Antibody mutations at the surface of an excisionase-like protein

The surface this antibody Fv covers is a patch of loops and neighbouring helix, where charged side chains lie beside aromatic ones. It belongs to an excisionase-like domain-containing protein from Burkholderiaceae. All structures and binding changes here are computed predictions, with no laboratory measurement behind them.

Target sequence: MKIKLGDWLAREFQPPPAIRTARRWIKAGKIYPPAVKIGISYYVEEGAIFQGAIARPRLAERIPK

Starting antibody: VH: QVQLVQSGAEVKKPGSSVKVSCKASGGTFSNSAISWVRQAPGQGLEWMGWIFPYNGDTNYAQKFQGRVIITADESSNTAYMELNSLKSEDTAVYYCAKPNGASDPEVGVYLRRPLEIWGQGTMVTVSS VL: DIVLTQTPLSLPVSLGDQASISCRSSQSLELSNGISLLHWYLQKPGQSPKLLIYKASFRASGVPDRFSGSGSGTDFTLKISRVEAEDLGVYFCSQNLDVPRVTFGAGTKLELK

The predicted pose of the binder on its target:
Amino acid sequence: MKIKLGDWLAREFQPPPAIRTARRWIKAGKIYPPAVKIGISYYVEEGAIFQGAIARPRLAERIPK
Amino acid sequence: QVQLVQSGAEVKKPGSSVKVSCKASGGTFSNSAISWVRQAPGQGLEWMGWIFPYNGDTNYAQKFQGRVIITADESSNTAYMELNSLKSEDTAVYYCAKPNGASDPEVGVYLRRPLEIWGQGTMVTVSS
Amino acid sequence: DIVLTQTPLSLPVSLGDQASISCRSSQSLELSNGISLLHWYLQKPGQSPKLLIYKASFRASGVPDRFSGSGSGTDFTLKISRVEAEDLGVYFCSQNLDVPRVTFGAGTKLELK
Repeated sequence: MKIKLGDWLAREFQPPPAIRTARRWIKAGKIYPPAVKIGISYYVEEGAIFQGAIARPRLAERIPK
Repeated sequence: QVQLVQSGAEVKKPGSSVKVSCKASGGTFSNSAISWVRQAPGQGLEWMGWIFPYNGDTNYAQKFQGRVIITADESSNTAYMELNSLKSEDTAVYYCAKPNGASDPEVGVYLRRPLEIWGQGTMVTVSS
Repeated sequence: DIVLTQTPLSLPVSLGDQASISCRSSQSLELSNGISLLHWYLQKPGQSPKLLIYKASFRASGVPDRFSGSGSGTDFTLKISRVEAEDLGVYFCSQNLDVPRVTFGAGTKLELK
């Protein structure tokens, strides 16, 4: 079941983040399963999680000389 | 996905200390609080305290204040719980546990999910 | 501290029965947005607790739909519509209203008659 982003934020966090912060999370791929945009609104699975930074190689730090 | 793996069982004498480790794999460590919960044989669950590894903040249940020390090592993704001045009533299985998901401390936003990911437990026996 | 009181402490059943377990909180667990921070766990012998229901009524991933949670504020119920053998064990309610602190109920043992 998908719910509006704002409702999910209010359930998951203290304090809930500003919507623009959550949109940055979505664009960075930090919410799983990924949010979907329907019209002008974002929706997330009711059980979605914010993963933050997943431990992975830092690509920018591997720039060749 | 995320797994918590704890150190092995220990047998201790009264008055000594024990330090149990909890290694996280398959997910983020720094932005997720780790709690310690114990269970004496045949008894219920008792929350001992937690650490938020991002900044090292801790909070302890009143019963354990002054006897428990919870620490974290971000380089090894490992949390530790040390319980001092052991008594026979400290005989229990000790669990580490964390919520699924993470906080964003950079913007001051903290996760409010229940403990979902549990370690396998570490039996600590205190006997003379 | 917030006290959680579970009833009954022991619940003998036959397979296929409905089961109902109650948890009462010494103070409201409800946030201003209407969400109650009451959670349910099952612990089978020799295993770690497993989350079943969070925030009163949401099933955790992989939990069968025969488990349902209801209630708000101070009074909460876990129901199992058709008890199976794998459902036997000890059920705990838990709250985390005053983050980071957590408390647990004393447990309800679901066992065969």

H: and L: mark heavy and light chain residues, numbered sequentially along each chain, and residues without a prefix are the target's. Each variant is built on and compared with the reference, the best design so far.

What does S to N at position L:36 do?

Result: Predicted affinity is about the same, and the reference stays. Neither side chain at this CDR-L1 position makes steady contact with the target.

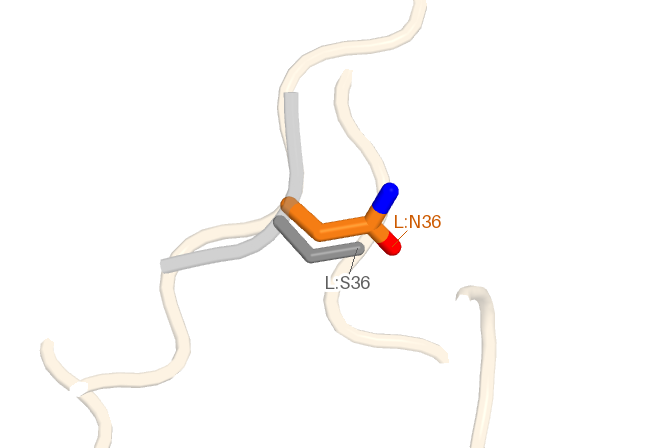
S to N at L:36, with the old side chain gray and the new one orange; target residues, blue in close-ups, are too distant to appear. Each close-up shows one of several predicted models, with close polar atoms joined by dashes; the text counts only contacts that most of the models share.

What about S to Q at position H:103 with V to P at position H:109, both in CDR-H3?

Result: The predicted loss is large, and the pair is dropped. H:V109 rests against F13, P17 and W25, whereas proline finds no steady contact. H:Q103 only grazes F50 and I54, and the antibody shifts. Losing the valine's hydrophobic fit is a plausible cause, though neither mutation is tested alone.

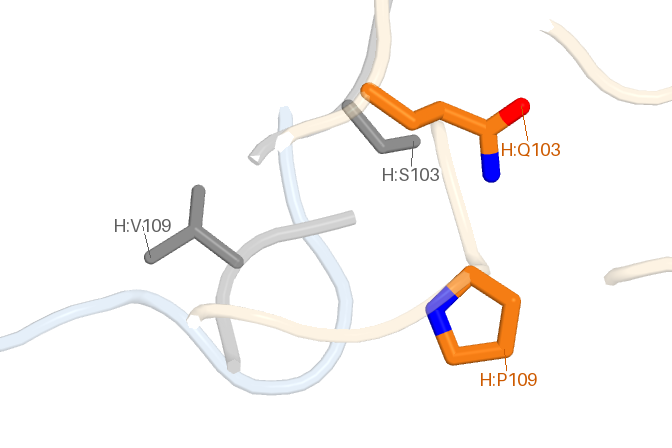
V to P at H:109 and S to Q at H:103, with the old binder laid onto the new pose.

How does T to L at position H:28 fare with A to P at position H:102?

Result: The variant is predicted to bind far worse and is discarded. The model cannot place it reliably, so its contacts are unknown. In the reference, H:T28 of CDR-H1 only skims the target, while H:A102 of CDR-H3 hydrogen bonds with F50, backbone to backbone. Proline lacks an amide hydrogen and restricts the backbone, so it may disrupt that pairing.

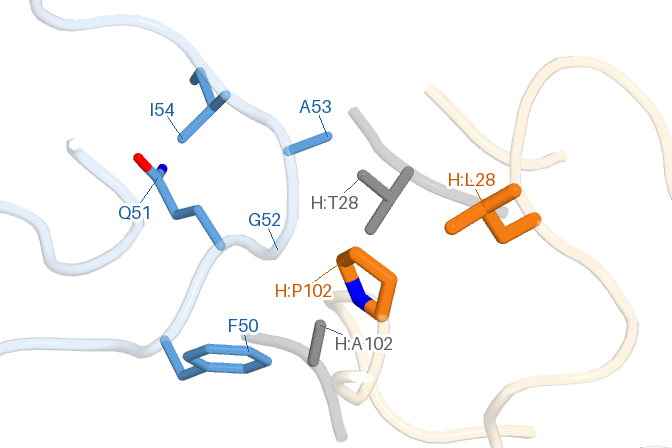
A to P at H:102 and T to L at H:28, beside the target's F50 to I54.

What follows from I to V at position L:35 and P to R at position L:100?

Result: A predicted gain makes this the reference. L:V35 lies against R11 as isoleucine did, and L:R100 brings CDR-L3 into light contact with Q14. H:R112 gains a hydrogen bond to the F13 backbone and H:R113 to the backbones of G47 and A48, while L:N33 and L:K55 lose theirs to A10 and R11. The benefit may come indirectly, through resettled loops.

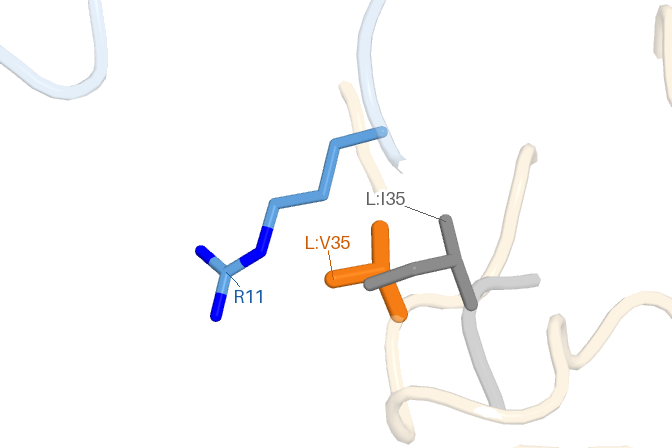
I to V at L:35, beside R11.

Suppose we make R to P at position L:100 and V to I at position L:102?

Result: The predicted effect is negative, so neither is kept. The light contact with Q14 disappears, as do the bonds from H:R112 to F13 and H:R113 to G47. Neither residue at L:102 makes steady target contact, which points tentatively to the arginine as the useful one.

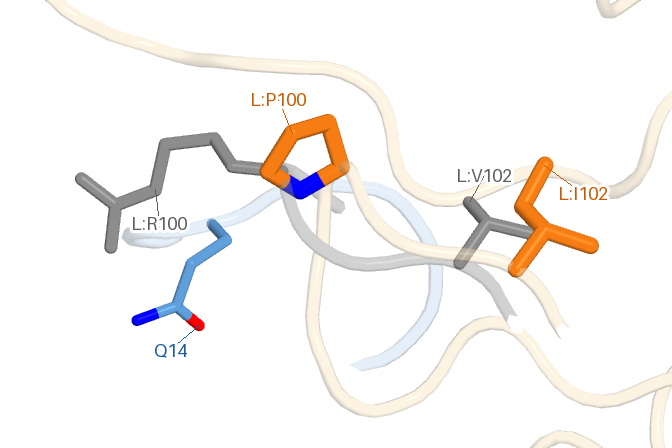
R to P at L:100 and V to I at L:102, with Q14.

What happens with L to S at position H:111, in CDR-H3?

Result: Predicted affinity is higher, and this variant becomes the reference. Leucine presses against E12 and F13, which serine only brushes, and H:R113 loses its bonds to G47 and A48. These contacts do not explain the gain. Perhaps a small polar residue sits more easily beside the charged E12.

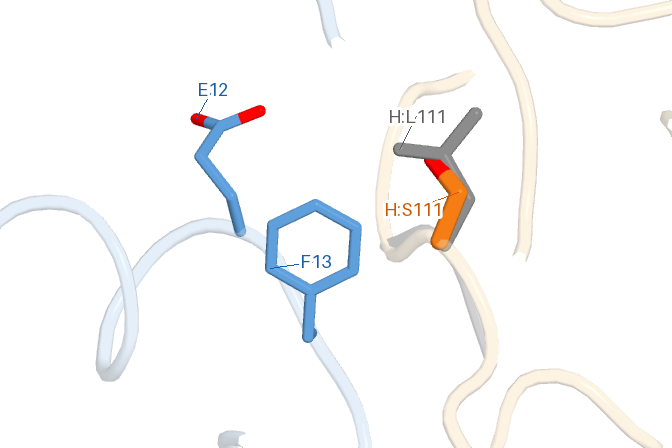
L to S at H:111, beside E12 and F13.

And D to N at position H:104?

Result: This is a predicted loss, and aspartate stays. It hydrogen bonds to W25 and lies against W25 and F50, while asparagine keeps only the packing with W25. A carboxylate is a stronger acceptor for the tryptophan NH than a neutral amide, which may matter in this reference.

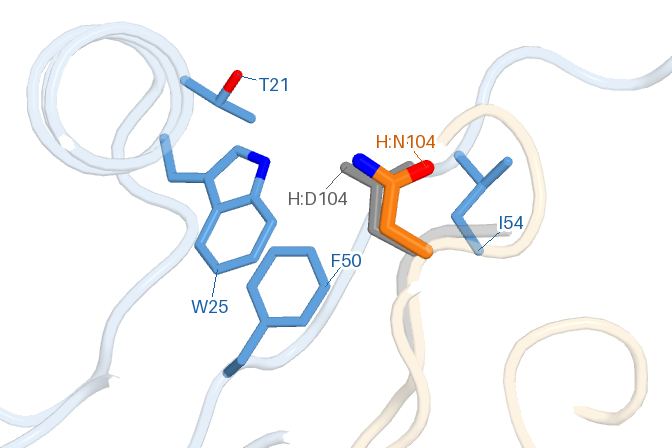
D to N at H:104 near T21, W25, F50 and I54, with the old binder laid onto the new pose.

What of D to L at position L:98 and V to I at position L:99, in CDR-L3?

Result: The variant is predicted to bind worse and is set aside. L:D98 and the backbone of L:V99 both hydrogen bond to Q14. Both bonds vanish, although L:I99 still leans on Q14. The glutamine's amide probably prefers polar partners, and a leucine side chain cannot be one.

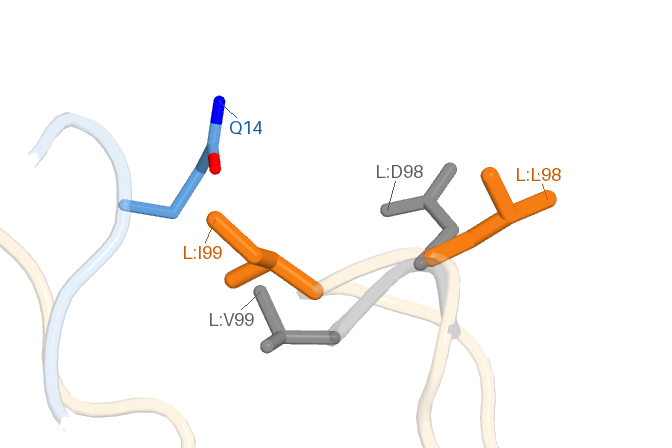
V to I at L:99 and D to L at L:98 near Q14, with the old binder laid onto the new pose.

Where do S to T at position H:103 and Y to P at position H:110 lead?

Result: Predicted affinity is far lower, and the reference stands. H:T103 settles against F13, whereas serine grazed F50, and H:P110 keeps the backbone hydrogen bond with Q14. H:A102 loses contact with Q51, and H:V107 with T21. CDR-H3 may be distorted, but the cost cannot be assigned to either mutation.

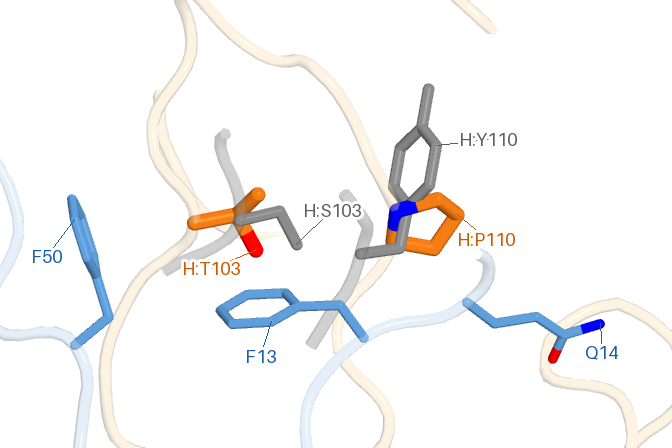
Y to P at H:110 and S to T at H:103 near F13, Q14 and F50, with the old binder laid onto the new pose.

What if D to N at position H:104 comes with Y to V at position H:110?

Result: A large predicted loss rules the pair out. H:N104 again lacks the hydrogen bond to W25, while H:V110 retains the backbone bond with Q14. Asparagine alone costs less, so valine seems to add to the loss. The contacts do not show why, though tyrosine may support the loop's shape.

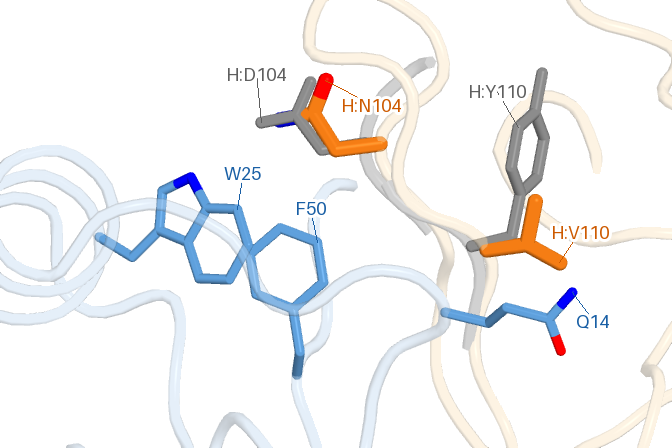
D to N at H:104 and Y to V at H:110, with Q14, W25 and F50.

How about S to Y at position H:32 with V to L at position H:107?

Result: The predicted effect is positive, and both mutations enter the reference. Serine has no steady contact, but the longer H:Y32 reaches from CDR-H1 to hydrogen bond with the Q51 backbone. H:L107 touches T21 more lightly than valine did. The new bond is a likely contributor, though it is not isolated. H:D104 loses its hold on W25 and F50, so that hold appears dispensable here.

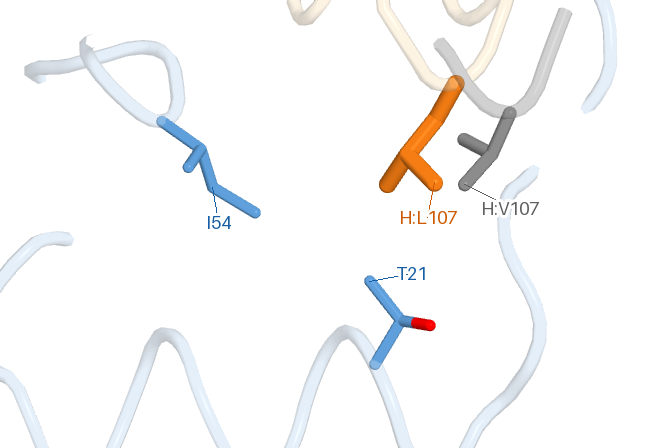
V to L at H:107, with T21 and I54.

What does F to L at position L:58, in CDR-L2, do?

Result: Predicted binding is essentially unchanged, and phenylalanine stays. Both side chains lie against E46, so this contact does not seem to need a ring.

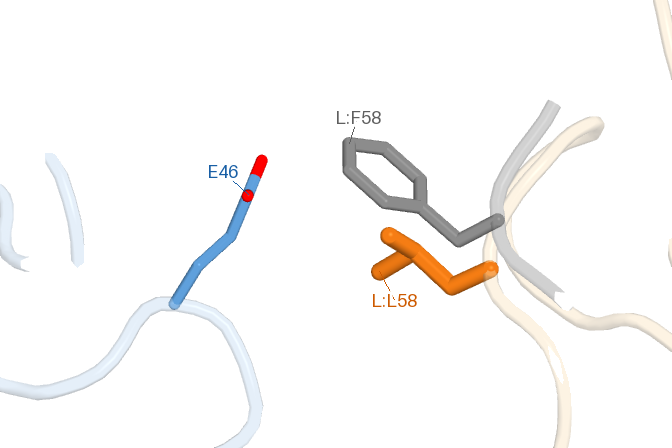
F to L at L:58, beside E46.

What comes of G to R at position H:108 and N to K at position L:33?

Result: The predicted effect is neutral, and neither is adopted. H:R108 skims Q14 and P15 as glycine did, and L:K33 gives up faint contacts with A10 and R11. Neither new charge finds a salt bridge on the target.

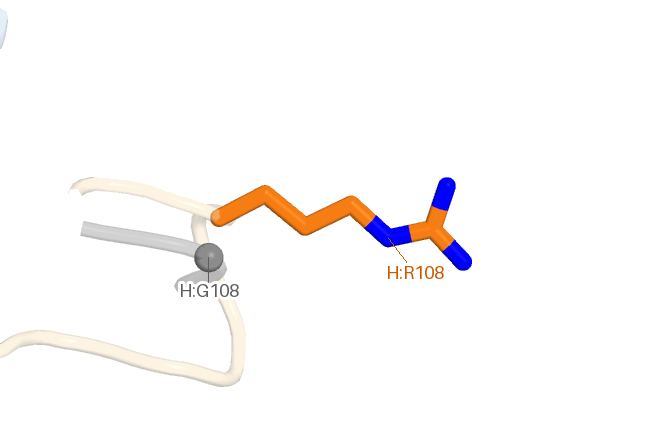
G to R at H:108, with no target residue near enough to be drawn.

And S to E at position H:111?

Result: Predicted affinity is lower, so serine remains. Glutamate lies more firmly against F13, but puts a negative charge near E12, which may repel it. Since leucine also does worse than serine, this position seems to favor a small side chain.

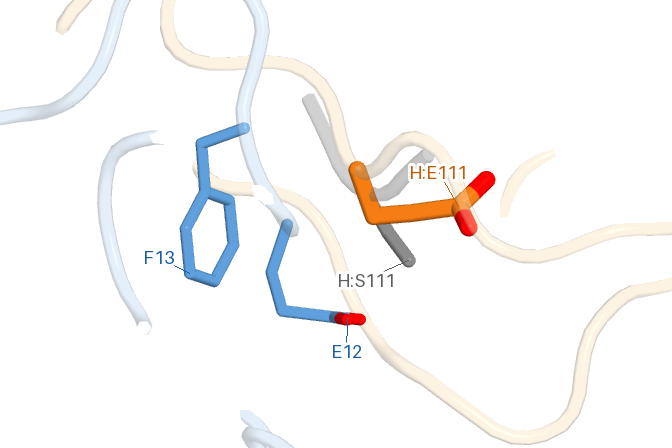
S to E at H:111, beside E12 and F13.

What happens with V to I at position L:35?

Result: There is no appreciable predicted change, and valine is retained. Either residue rests against R11. This suggests that the earlier paired gain owes more to L:R100 than to L:V35.

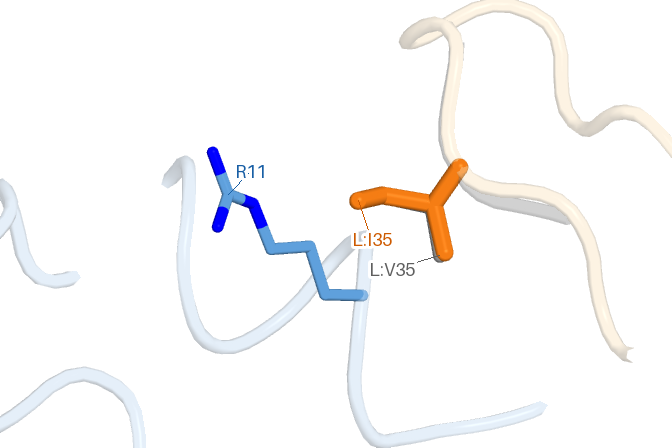
V to I at L:35, beside R11.

How do S to E at position H:103 and R to M at position H:113 fare?

Result: The predicted loss is large, and both are rejected. H:R113 forms a salt bridge with E12 and lies along I49, while uncharged methionine only brushes them. The antibody shifts, with H:E103 trading light contact with F50 and A53 for a backbone hydrogen bond to K30. The salt bridge may help fix the orientation, although the glutamate could also drive the move.

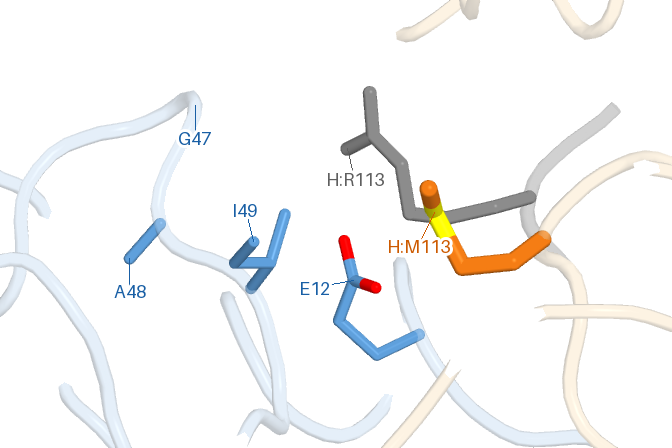
R to M at H:113, with E12, G47, A48 and I49.

What about D to F at position H:104 with R to L at position L:100?

Result: This variant is predicted to bind far worse and is dropped. Where aspartate sits loosely, H:F104 nestles against F13, W25, F50 and I54, while L:L100 loses touch with Q14. The backbone bond between H:A102 and F50 disappears, as do the bonds from L:D98 and L:V99 to Q14. The added hydrophobic contact apparently cannot make up for them.

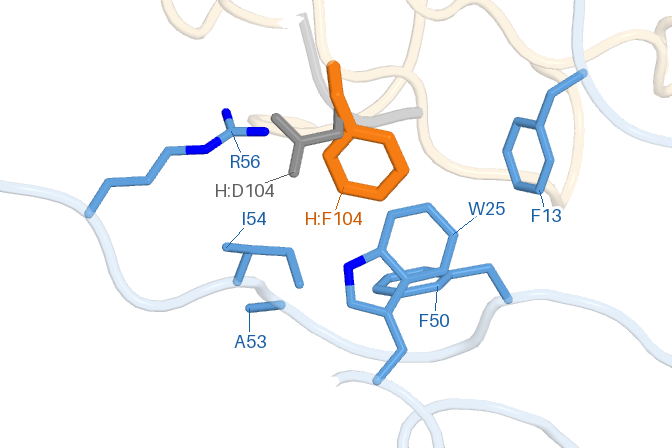
D to F at H:104, with F13, W25, F50 and I54 among the surrounding residues.

What follows from Y to Q at position H:32 and G to N at position H:101?

Result: The predicted effect is negative, and the reference holds. H:Q32 loses the tyrosine's bond to Q51. Where glycine made only light contact, H:N101 meets I49 and hydrogen bonds to the F50 backbone, but H:R113 leaves I49. This fits a useful role for the tyrosine, though crowding by asparagine may contribute.

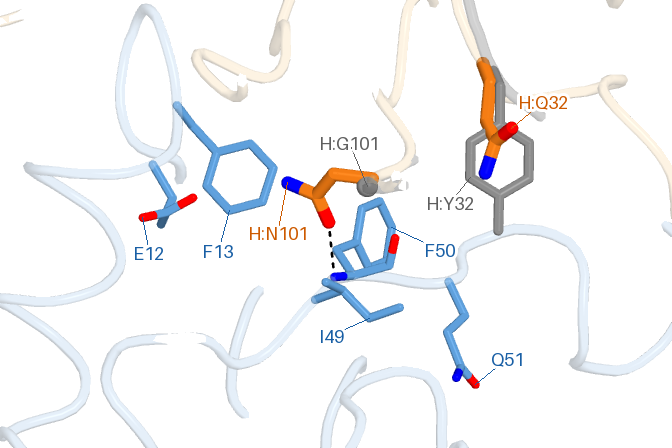
G to N at H:101 and Y to Q at H:32, with I49, F50 and Q51 among the nearby residues.

The best design overall carries H:Y32, H:L107, H:S111, L:V35 and L:R100. It is predicted to bind far better than the start, with a confidently modelled interface.

Final antibody: VH: QVQLVQSGAEVKKPGSSVKVSCKASGGTFSNYAISWVRQAPGQGLEWMGWIFPYNGDTNYAQKFQGRVIITADESSNTAYMELNSLKSEDTAVYYCAKPNGASDPELGVYSRRPLEIWGQGTMVTVSS VL: DIVLTQTPLSLPVSLGDQASISCRSSQSLELSNGVSLLHWYLQKPGQSPKLLIYKASFRASGVPDRFSGSGSGTDFTLKISRVEAEDLGVYFCSQNLDVRRVTFGAGTKLELK

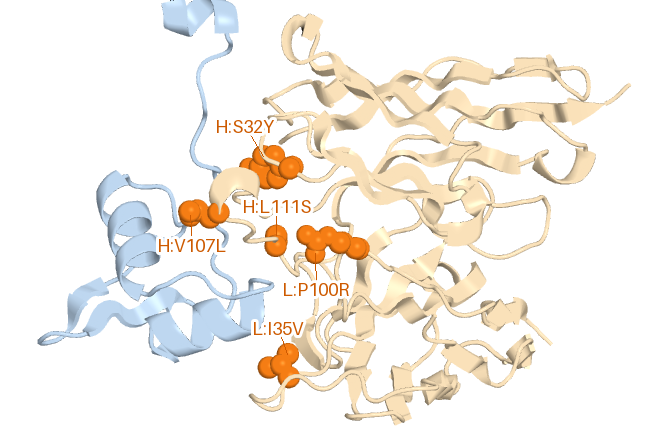
The final complex, with the target pale blue, the binder pale orange and side chains that differ from the start as orange spheres.

What, then, does this target want? The predictions favor a CDR-H3 whose backbone pairs with the target's, H:A102 with F50, H:Y110 with Q14 and H:R112 with E12, with a hydrophobic H:V109 against F13 and P17. They favor positive partners for the acidic residues, H:R113 for E12 and L:K55 for E12 and E46. Q14 suits polar company from L:D98, the L:V99 backbone and probably L:R100, while a tyrosine at H:32 can reach the Q51 backbone.

The predictions also favor a small serine at H:111, tyrosine at H:110 and aspartate at H:104, and they tolerate the conservative swaps tried at L:35, L:36 and L:58. They disfavor new prolines in CDR-H3, changes at H:103 and hydrophobic replacements for the polar partners of E12 and Q14, although these warnings all come from paired mutations.